# Mutating a minibinder against an ArsR family regulator

An arginine sits just beyond an exposed β-strand of the target, an ArsR family transcriptional regulator from Thermoprotei. The starting 78-residue minibinder pairs its second strand with that strand, then reaches past the arginine to lay a loop against a target helix.

Target sequence: MSQQQKQTKELRIVTRPVITIDSIRNDEFKIRLLYIIKHLESISEKALINLVYLLQTEAKVKFKYSFTTIGGVPFSKQLKDDIDILLYLGLVETDAVTRRLKLTSSGLEFLEKNPLNPEELNTLISSIDGLKSKVSAIEAEIDLTTKRVRGMRR

Starting binder: GNYYEVTEEMKKMSDKELYEYFKPKLKKEDQVFIFDDKDFAIRFGRVILENEENVIEVEIEPDILSPGYYANITYEKQ

Predicted starting complex, target first:
């Protein structure tokens, strides 16, 4: 009988090592995320996720993210984790008023100490600028949704 | 949705009671539950693997920003 053990079942228990700034010093993907946020100055998490999706799929910028679609909206657990790591380390913060991500002074200092190759940086910036109208449209829709919620409370 | 504050009553459930409590909440597709107790999350994962025929993996991982634990359920695929 060949039915036994058709598939191996696994319980995986993830333990994370201590996350430090040193652990990301050579992480080109997190450094690219910091440069994206720096260049845009302020960006919502939703818009950042959409932008990285477009950079990876349309502009062919190298990232490691696997995306799925939830209700037509791109999502990547790996990208969400990387954003959370940058927040945890204090390189990125959420603005209390706008709820958008921005670099901290520590984030800016980190990039000064760990710069991308200038040609890679110029290519990344050009790719971001090529998608800027799509990013602006996403942010405008988020702002309109936020205003509708506040108006409903009247 | 699938966030659970683990109570003392939940911790006292037998494996059978735990499975019967969560079985109607399973969607038969890849799914995530979140618990605020590590040992309970691990026990949940073991019970689901032992009792759900088509679940091939449960991954228990800590949340980066909060003290919660994700239980990521993966179902068999073609």
């Amino acid at each position: 009988m060949s039915q036994q053990q058709k598939q191996t079942k696994e319980l995986r228990i993830v333990t994370r090592p201590v996350i430090t700034i040193d652990s990301i010093r050579n992480d080109e993907f997190k450094i690219r995320l910091l440069y994206i946020i720096k260049h845009l100055e302020s960006i919502s998490e939703k818009a950042l996720i959409n932008l990285v999706y477009l950079l990876q799929t349309e502009a062919k910028v190298k990232f490691k993210y696997s995306f799925t679609t939830i209700g037509g909206v791109p999502f990547s657990k790996q990208l969400k984790d990387d954003i959370d790591i940058l927040l945890y380390l204090g390189l990125v913060e959420t603005d209390a008023v706008t709820r958008r991500l921005k670099l901290t002074s520590s984030g800016l200092e980190f990039l000064e100490k760990n710069p991308l190759n200038p040609e890679e940086l110029n290519t990344l910036i050009s790719s971001i600028d090529g998608l800027k109208s799509k990013v602006s449209a996403i942010e405008a829709e988020i702002d309109l949704t936020t205003k509708r919620v506040r108006g409903m409370r009247r | 949705g699938n966030y659970y504050e683990v109570t003392e009553e939940m911790k006292k459930m037998s494996d059978k009671e735990l499975y019967e409590y969560f079985k109607p909440k399973l969607k038969k597709e890849d799914q995530v539950f979140i618990f605020d107790d590590k040992d309970f999350a691990i026990r949940f994962g073991r019970v689901i693997l032992e009792n759900e025929e088509n679940v091939i993996e449960v991954e228990i991982e800590p949340d980066i920003l909060s003290p919660g634990y994700y239980a990521n359920i993966t179902y068999e695929k073609q």

All structures and outcomes here are computed, not measured. Each step mutates the parent, meaning the best design so far. Residues belong to the binder unless marked as the target's.

## Step 1: lysine in place of Arg46, phenylalanine in place of Glu53

Arg46, in the third helix, grazes target Leu11, and loop residue Glu53 grazes target Lys9. Provided both mutations are present, the binder's hold is predicted to loosen sharply. No reliable pose emerges, and such faint contacts do not explain the loss.

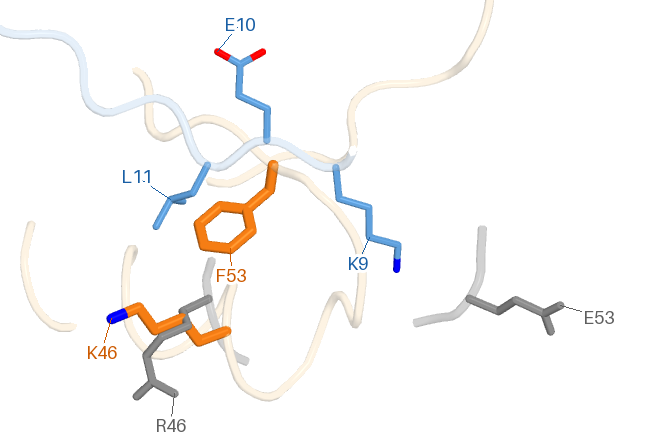
Lys46 and Phe53 overlaid on the parent's pose near target Lys9, Glu10 and Leu11, with old side chains gray, new ones orange and target residues blue. Each close-up shows one of several predicted models, with close polar atoms joined by dashes; a bond that most other predictions lack is treated as absent in the text.

## Step 2: proline in place of Glu61, methionine in place of Leu65

Strand residue Glu61 touches target Val14 and forms salt bridges with target Arg16 and Lys77. Loop residue Leu65 rests against target Asp84, Leu87 and Tyr88. The predicted binding outcome, relative to the parent, is a loss. The pose is uncertain; removing the salt bridges or reshaping the loop contact could be responsible.

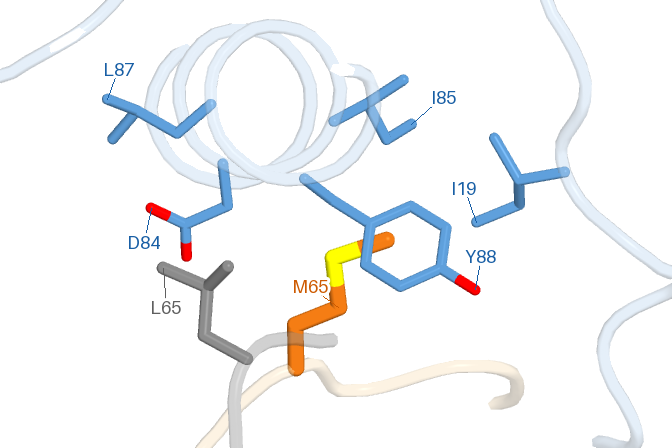
Met65 overlaid on the parent's pose near target Asp84, Leu87 and Tyr88.

## Step 3: lysine in place of Glu57, isoleucine in place of Glu59

Both glutamates lie on the pairing strand and form salt bridges with target Arg12. Glu57 also sits near target Glu10, and Glu59 against target Val14. The variant's predicted affinity increases, and it becomes the parent.

Lys57 now lies against target Glu10, though close to the positive target Arg12, while Ile59 only brushes target Arg12 and Val14. Ile60 gains contact with target Ile13, Pro62 meets target Thr15, and Asp63 forms a backbone hydrogen bond with target Arg16. Glu61 loses its bridge to that arginine, and Ile64 leaves target Tyr88. Relieved repulsion between acids and isoleucine's preference for strands may both contribute.

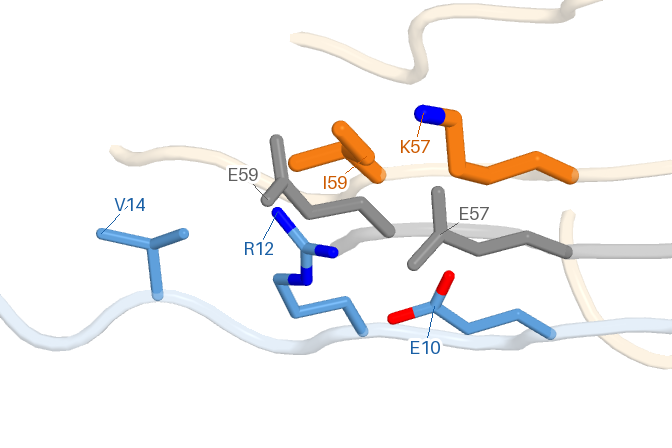
Lys57 and Ile59 with target Glu10, Arg12 and Val14.

## Step 4: arginine in place of Glu61, lysine in place of Glu76

Glu61 contacts target Val14 and Lys77 near target Asp81; loop residue Glu76 skims target Gln7. With these mutations present, the modelled hold loosens greatly. The binder has no dependable placement, perhaps because target Lys77 repels the arginine.

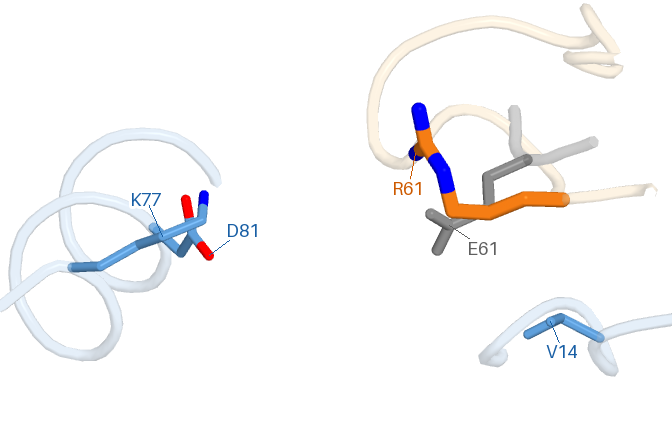
Arg61 with target Val14, Lys77 and Asp81.

## Step 5: phenylalanine in place of Tyr3, isoleucine in place of Leu65

Tyr3 makes no lasting target contact, whereas Leu65 meets target Asp84, Leu87 and Tyr88. Against the parent, the computed result is a loss. Ile65 retains only target Asp84, suggesting that a side chain branched nearer the backbone fits the hydrophobic patch less well.

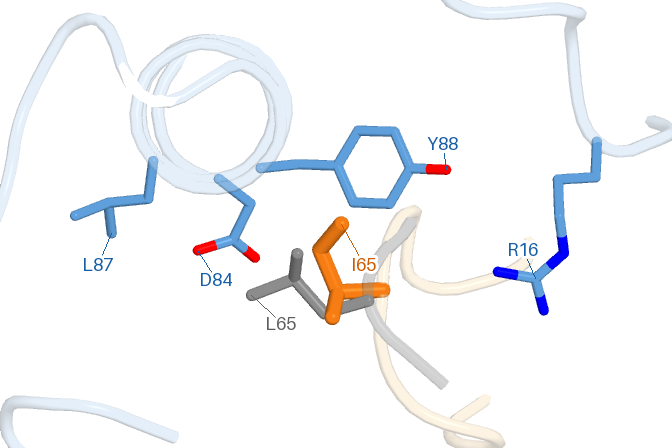
Ile65 with target Arg16, Asp84, Leu87 and Tyr88.

## Step 6: isoleucine in place of Lys57, leucine in place of Asp63

Lys57 touches target Glu10; loop residue Asp63 makes a backbone hydrogen bond with target Arg16 near target Asp84. Predicted affinity falls steeply, and the pose is unresolved. Losing favorable polar interactions may outweigh any relief from separating the two aspartates.

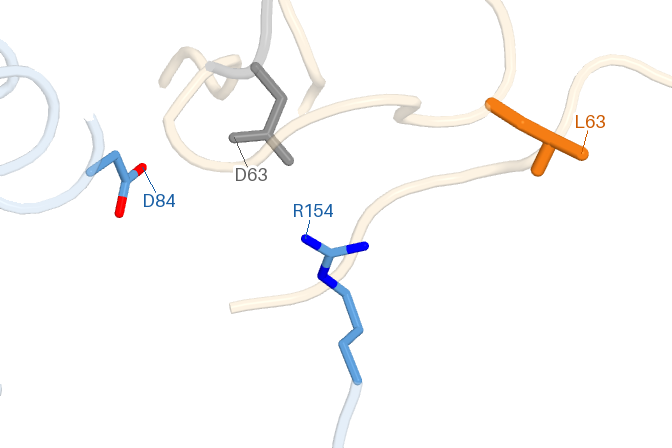
Leu63 overlaid on the parent's pose near target Asp84 and Arg154.

## Step 7: serine in place of Gly1, glutamate in place of Pro62

Gly1 has no stable target contact; Pro62 ends the pairing strand against target Val14, Thr15 and Arg16. Given both mutations, the hold is expected to weaken greatly. No convincing pose remains, possibly because proline's rigid ring sets the path of the following loop.

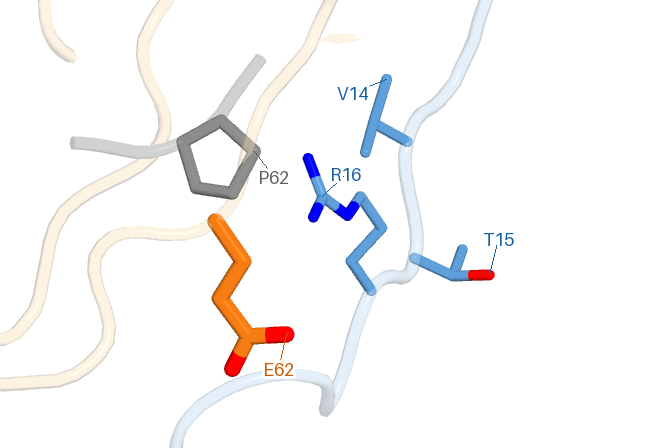
Glu62 with target Val14, Thr15 and Arg16.

## Step 8: phenylalanine in place of Tyr3, lysine in place of Leu65

Tyr3 is outside the interface, and Leu65 lies on the target helix. The predicted outcome is a loss of binding. The placement is uncertain, but lysine probably suits target Leu87 and Tyr88 poorly, even with target Asp84 nearby.

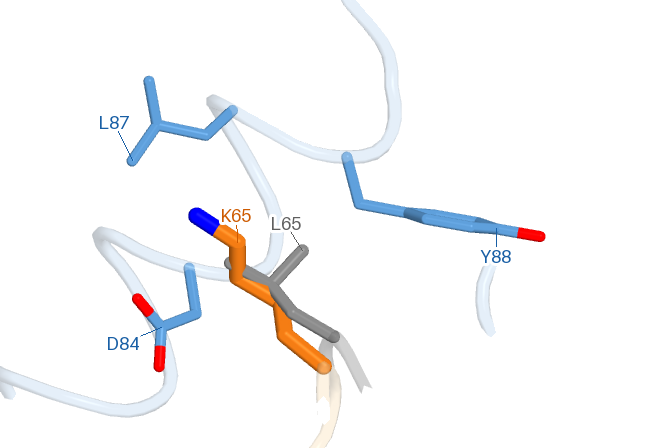
Lys65 with target Asp84, Leu87 and Tyr88.

## Step 9: aspartate in place of Glu61, glutamate in place of Ile64

Glu61 reaches target Val14 and Lys77, while loop residue Ile64 nestles among target Pro17, Ile19, Asp81, Asp84 and Ile85. Computed affinity decreases, with no trustworthy pose. A hydrophobic pocket edged by acids likely disfavors glutamate, and the shorter Asp61 may add to the cost.

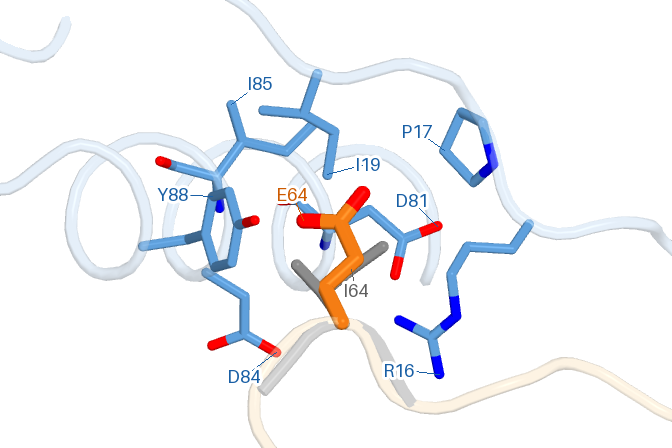
Glu64 overlaid on the parent's pose among target Pro17, Ile19, Asp81, Asp84 and Ile85.

## Step 10: arginine in place of Ile42, phenylalanine in place of Pro67

Ile42, in the third helix, covers target Ile13; loop residue Pro67 grazes target Arg16. With this pair present, the predicted hold loosens severely. The complex is poorly defined, perhaps because a charge enters a hydrophobic contact or the loop loses rigidity.

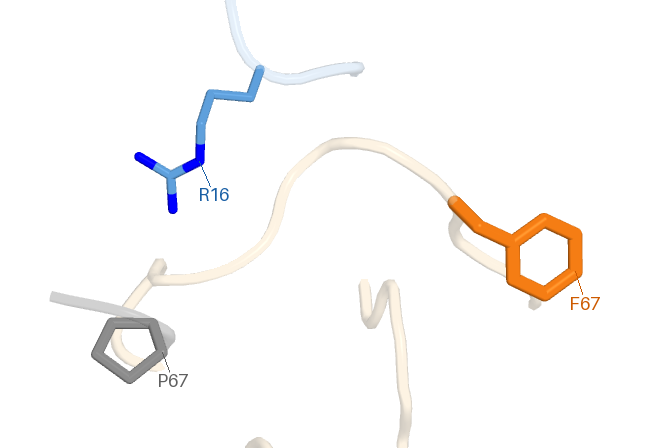
Phe67 overlaid on the parent's pose near target Arg16.

## Step 11: proline in place of Ile42, lysine in place of Glu61

Ile42 meets target Ile13, and Glu61 meets target Val14 and Lys77. The modelled outcome is a large loss, without a reliable pose. Proline may distort the helix, while lysine, like arginine earlier, would bring positive charge toward target Lys77.

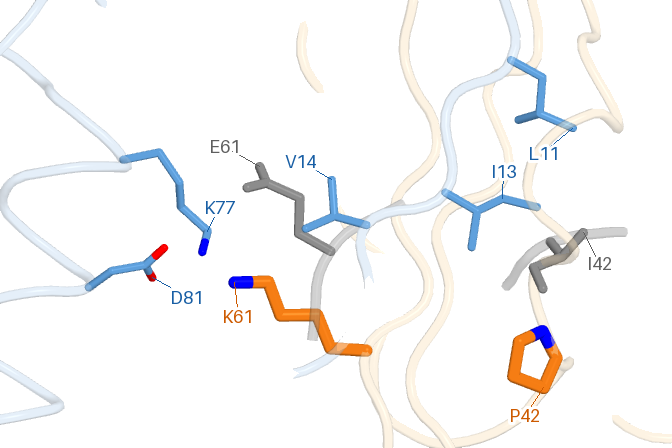
Pro42 and Lys61 overlaid on the parent's pose near target Ile13, Val14 and Lys77.

## Step 12: serine in place of Ile42, aspartate in place of Glu76

Ile42 rests on target Ile13; Glu76 hardly reaches target Gln7. The variant's predicted affinity decreases. Ser42 only skims target Leu11 and Ile13, Ile60 loses target Leu11, and Asp76 makes no lasting contact. Serine seems too small and polar to complete this hydrophobic cluster.

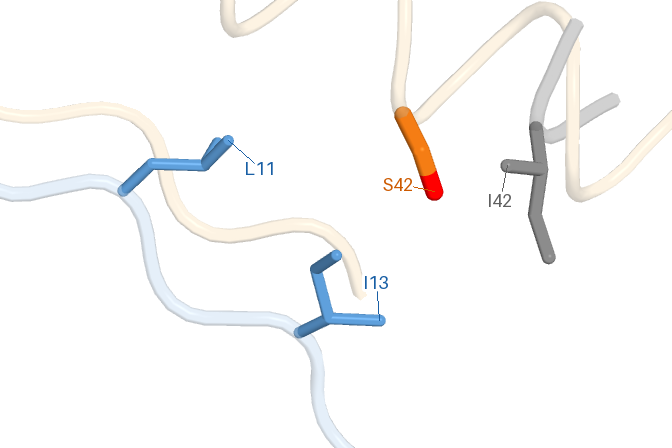
Ser42 with target Leu11 and Ile13.

## Step 13: tryptophan in place of Gly1, glutamine in place of Leu65

Gly1 lies outside the interface; Leu65 contacts the target helix. Provided both mutations are present, the hold is expected to loosen. No pose is well supported, and polar glutamine may be a poor match for target Leu87 and Tyr88.

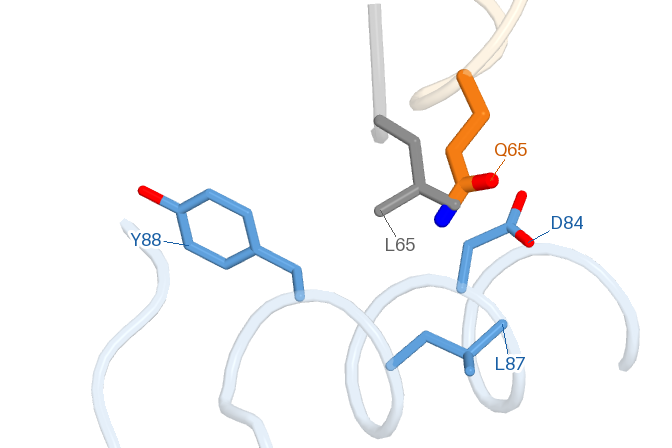
Gln65 with target Asp84, Leu87 and Tyr88.

## Step 14: histidine in place of Tyr3, alanine in place of Glu61

Tyr3 has no regular target partner, while Glu61 touches target Val14 and Lys77. The computed binding outcome is a loss. The pose is uncertain, but alanine plausibly lacks the reach and charge to engage target Lys77.

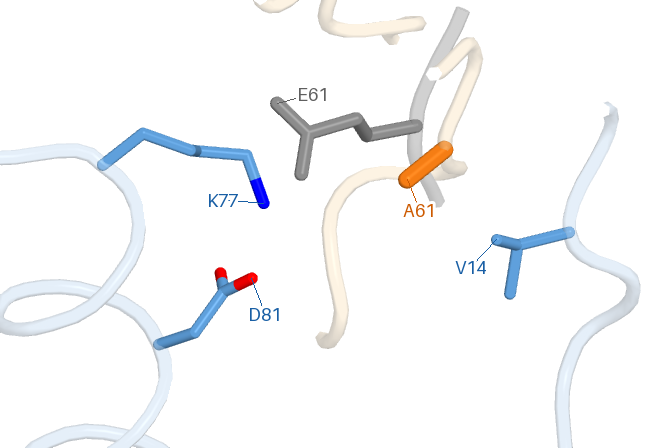
Ala61 with target Val14, Lys77 and Asp81.

## Step 15: isoleucine in place of Leu49, lysine in place of Ser66

Helix residue Leu49 contacts target Lys9 and Leu11, with a backbone hydrogen bond to the former; loop residue Ser66 brushes target Arg16. Predicted affinity drops sharply, leaving no clear pose. Isoleucine may fit the helix poorly, or target Arg16 may repel Lys66.

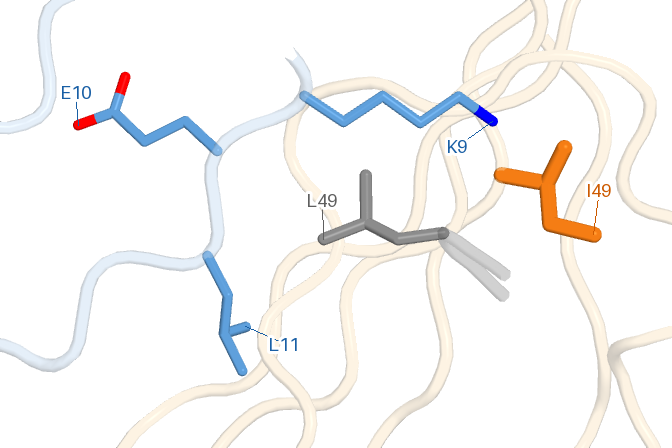
Ile49 overlaid on the parent's pose near target Lys9, Glu10 and Leu11.

## Step 16: leucine in place of Ile64, lysine in place of Glu76

Ile64 occupies the pocket by target Pro17 and Ile85; Glu76 grazes target Gln7. With both replaced, the modelled hold loosens. The placement is unreliable; the pocket may prefer isoleucine's shape, although the charge reversal could also matter.

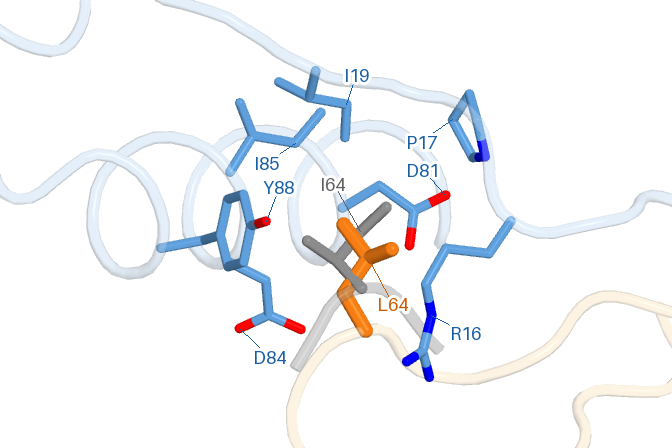
Leu64 with target Pro17, Ile19, Asp81, Asp84 and Ile85.

## Step 17: glutamate in place of Gln31, isoleucine in place of Asn72

Neither Gln31, on the first strand, nor Asn72, on the third, consistently touches the target. The predicted binding outcome is a large gain, and the variant becomes the parent.

Ile72 lies against target Lys77, while Glu31 just reaches target Ile70. Asp30 gains a hydrogen bond to target Thr68, and Val32 and Tyr70 settle against target Phe75. Isoleucine favors strands and can cover lysine's aliphatic stem, which may draw more of the sheet into the interface, but neither mutation is tested alone.

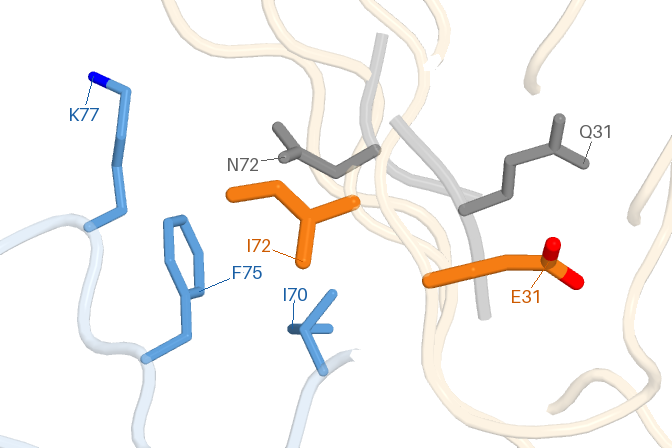
Glu31 and Ile72 with target Ile70, Phe75 and Lys77.

## The resulting design and what the target favors

The best design comes from step 17. It carries Glu31, Lys57, Ile59 and Ile72, has a confidently modelled interface, and is predicted to bind far better than the start.

Final binder: GNYYEVTEEMKKMSDKELYEYFKPKLKKEDEVFIFDDKDFAIRFGRVILENEENVIKVIIEPDILSPGYYAIITYEKQ

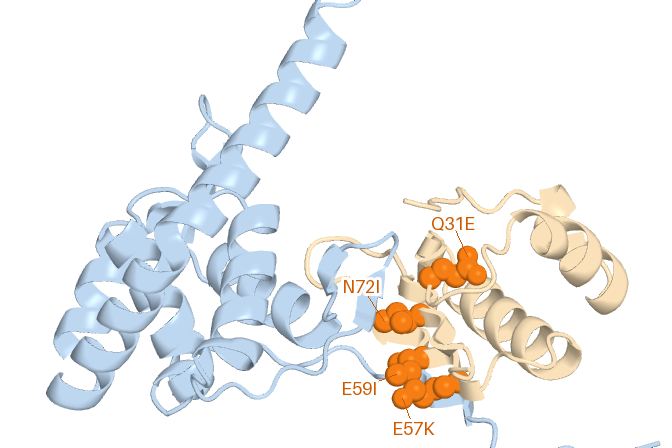
The final complex, with the target pale blue, the binder pale orange and side chains that differ from the start as orange spheres.

Because mutations come in pairs, preferences at single positions are inferences. The predictions favor backbone pairing of Ile56, Val58 and Ile60 with target Glu10, Arg12 and Val14, with hydrophobic Ile42 and Leu49 covering target Ile13 and Leu11. On the pairing strand they prefer Lys57 and Ile59 together over glutamates, followed by a long acidic Glu61 and a rigid Pro62. In the loop they favor polar Asp63, then the particular aliphatic shapes of Ile64 and Leu65 against the target helix. They also favor Glu31 with Ile72, which extends the sheet's contact to target Thr68, Phe75 and Lys77.

The predictions disfavor shortening Glu61 or, especially, making it positive. They also argue against polar or charged replacements for Ile42, Ile64 and Leu65, proline in place of Ile42, and even exchanges between leucine and isoleucine at binder positions 49, 64 and 65.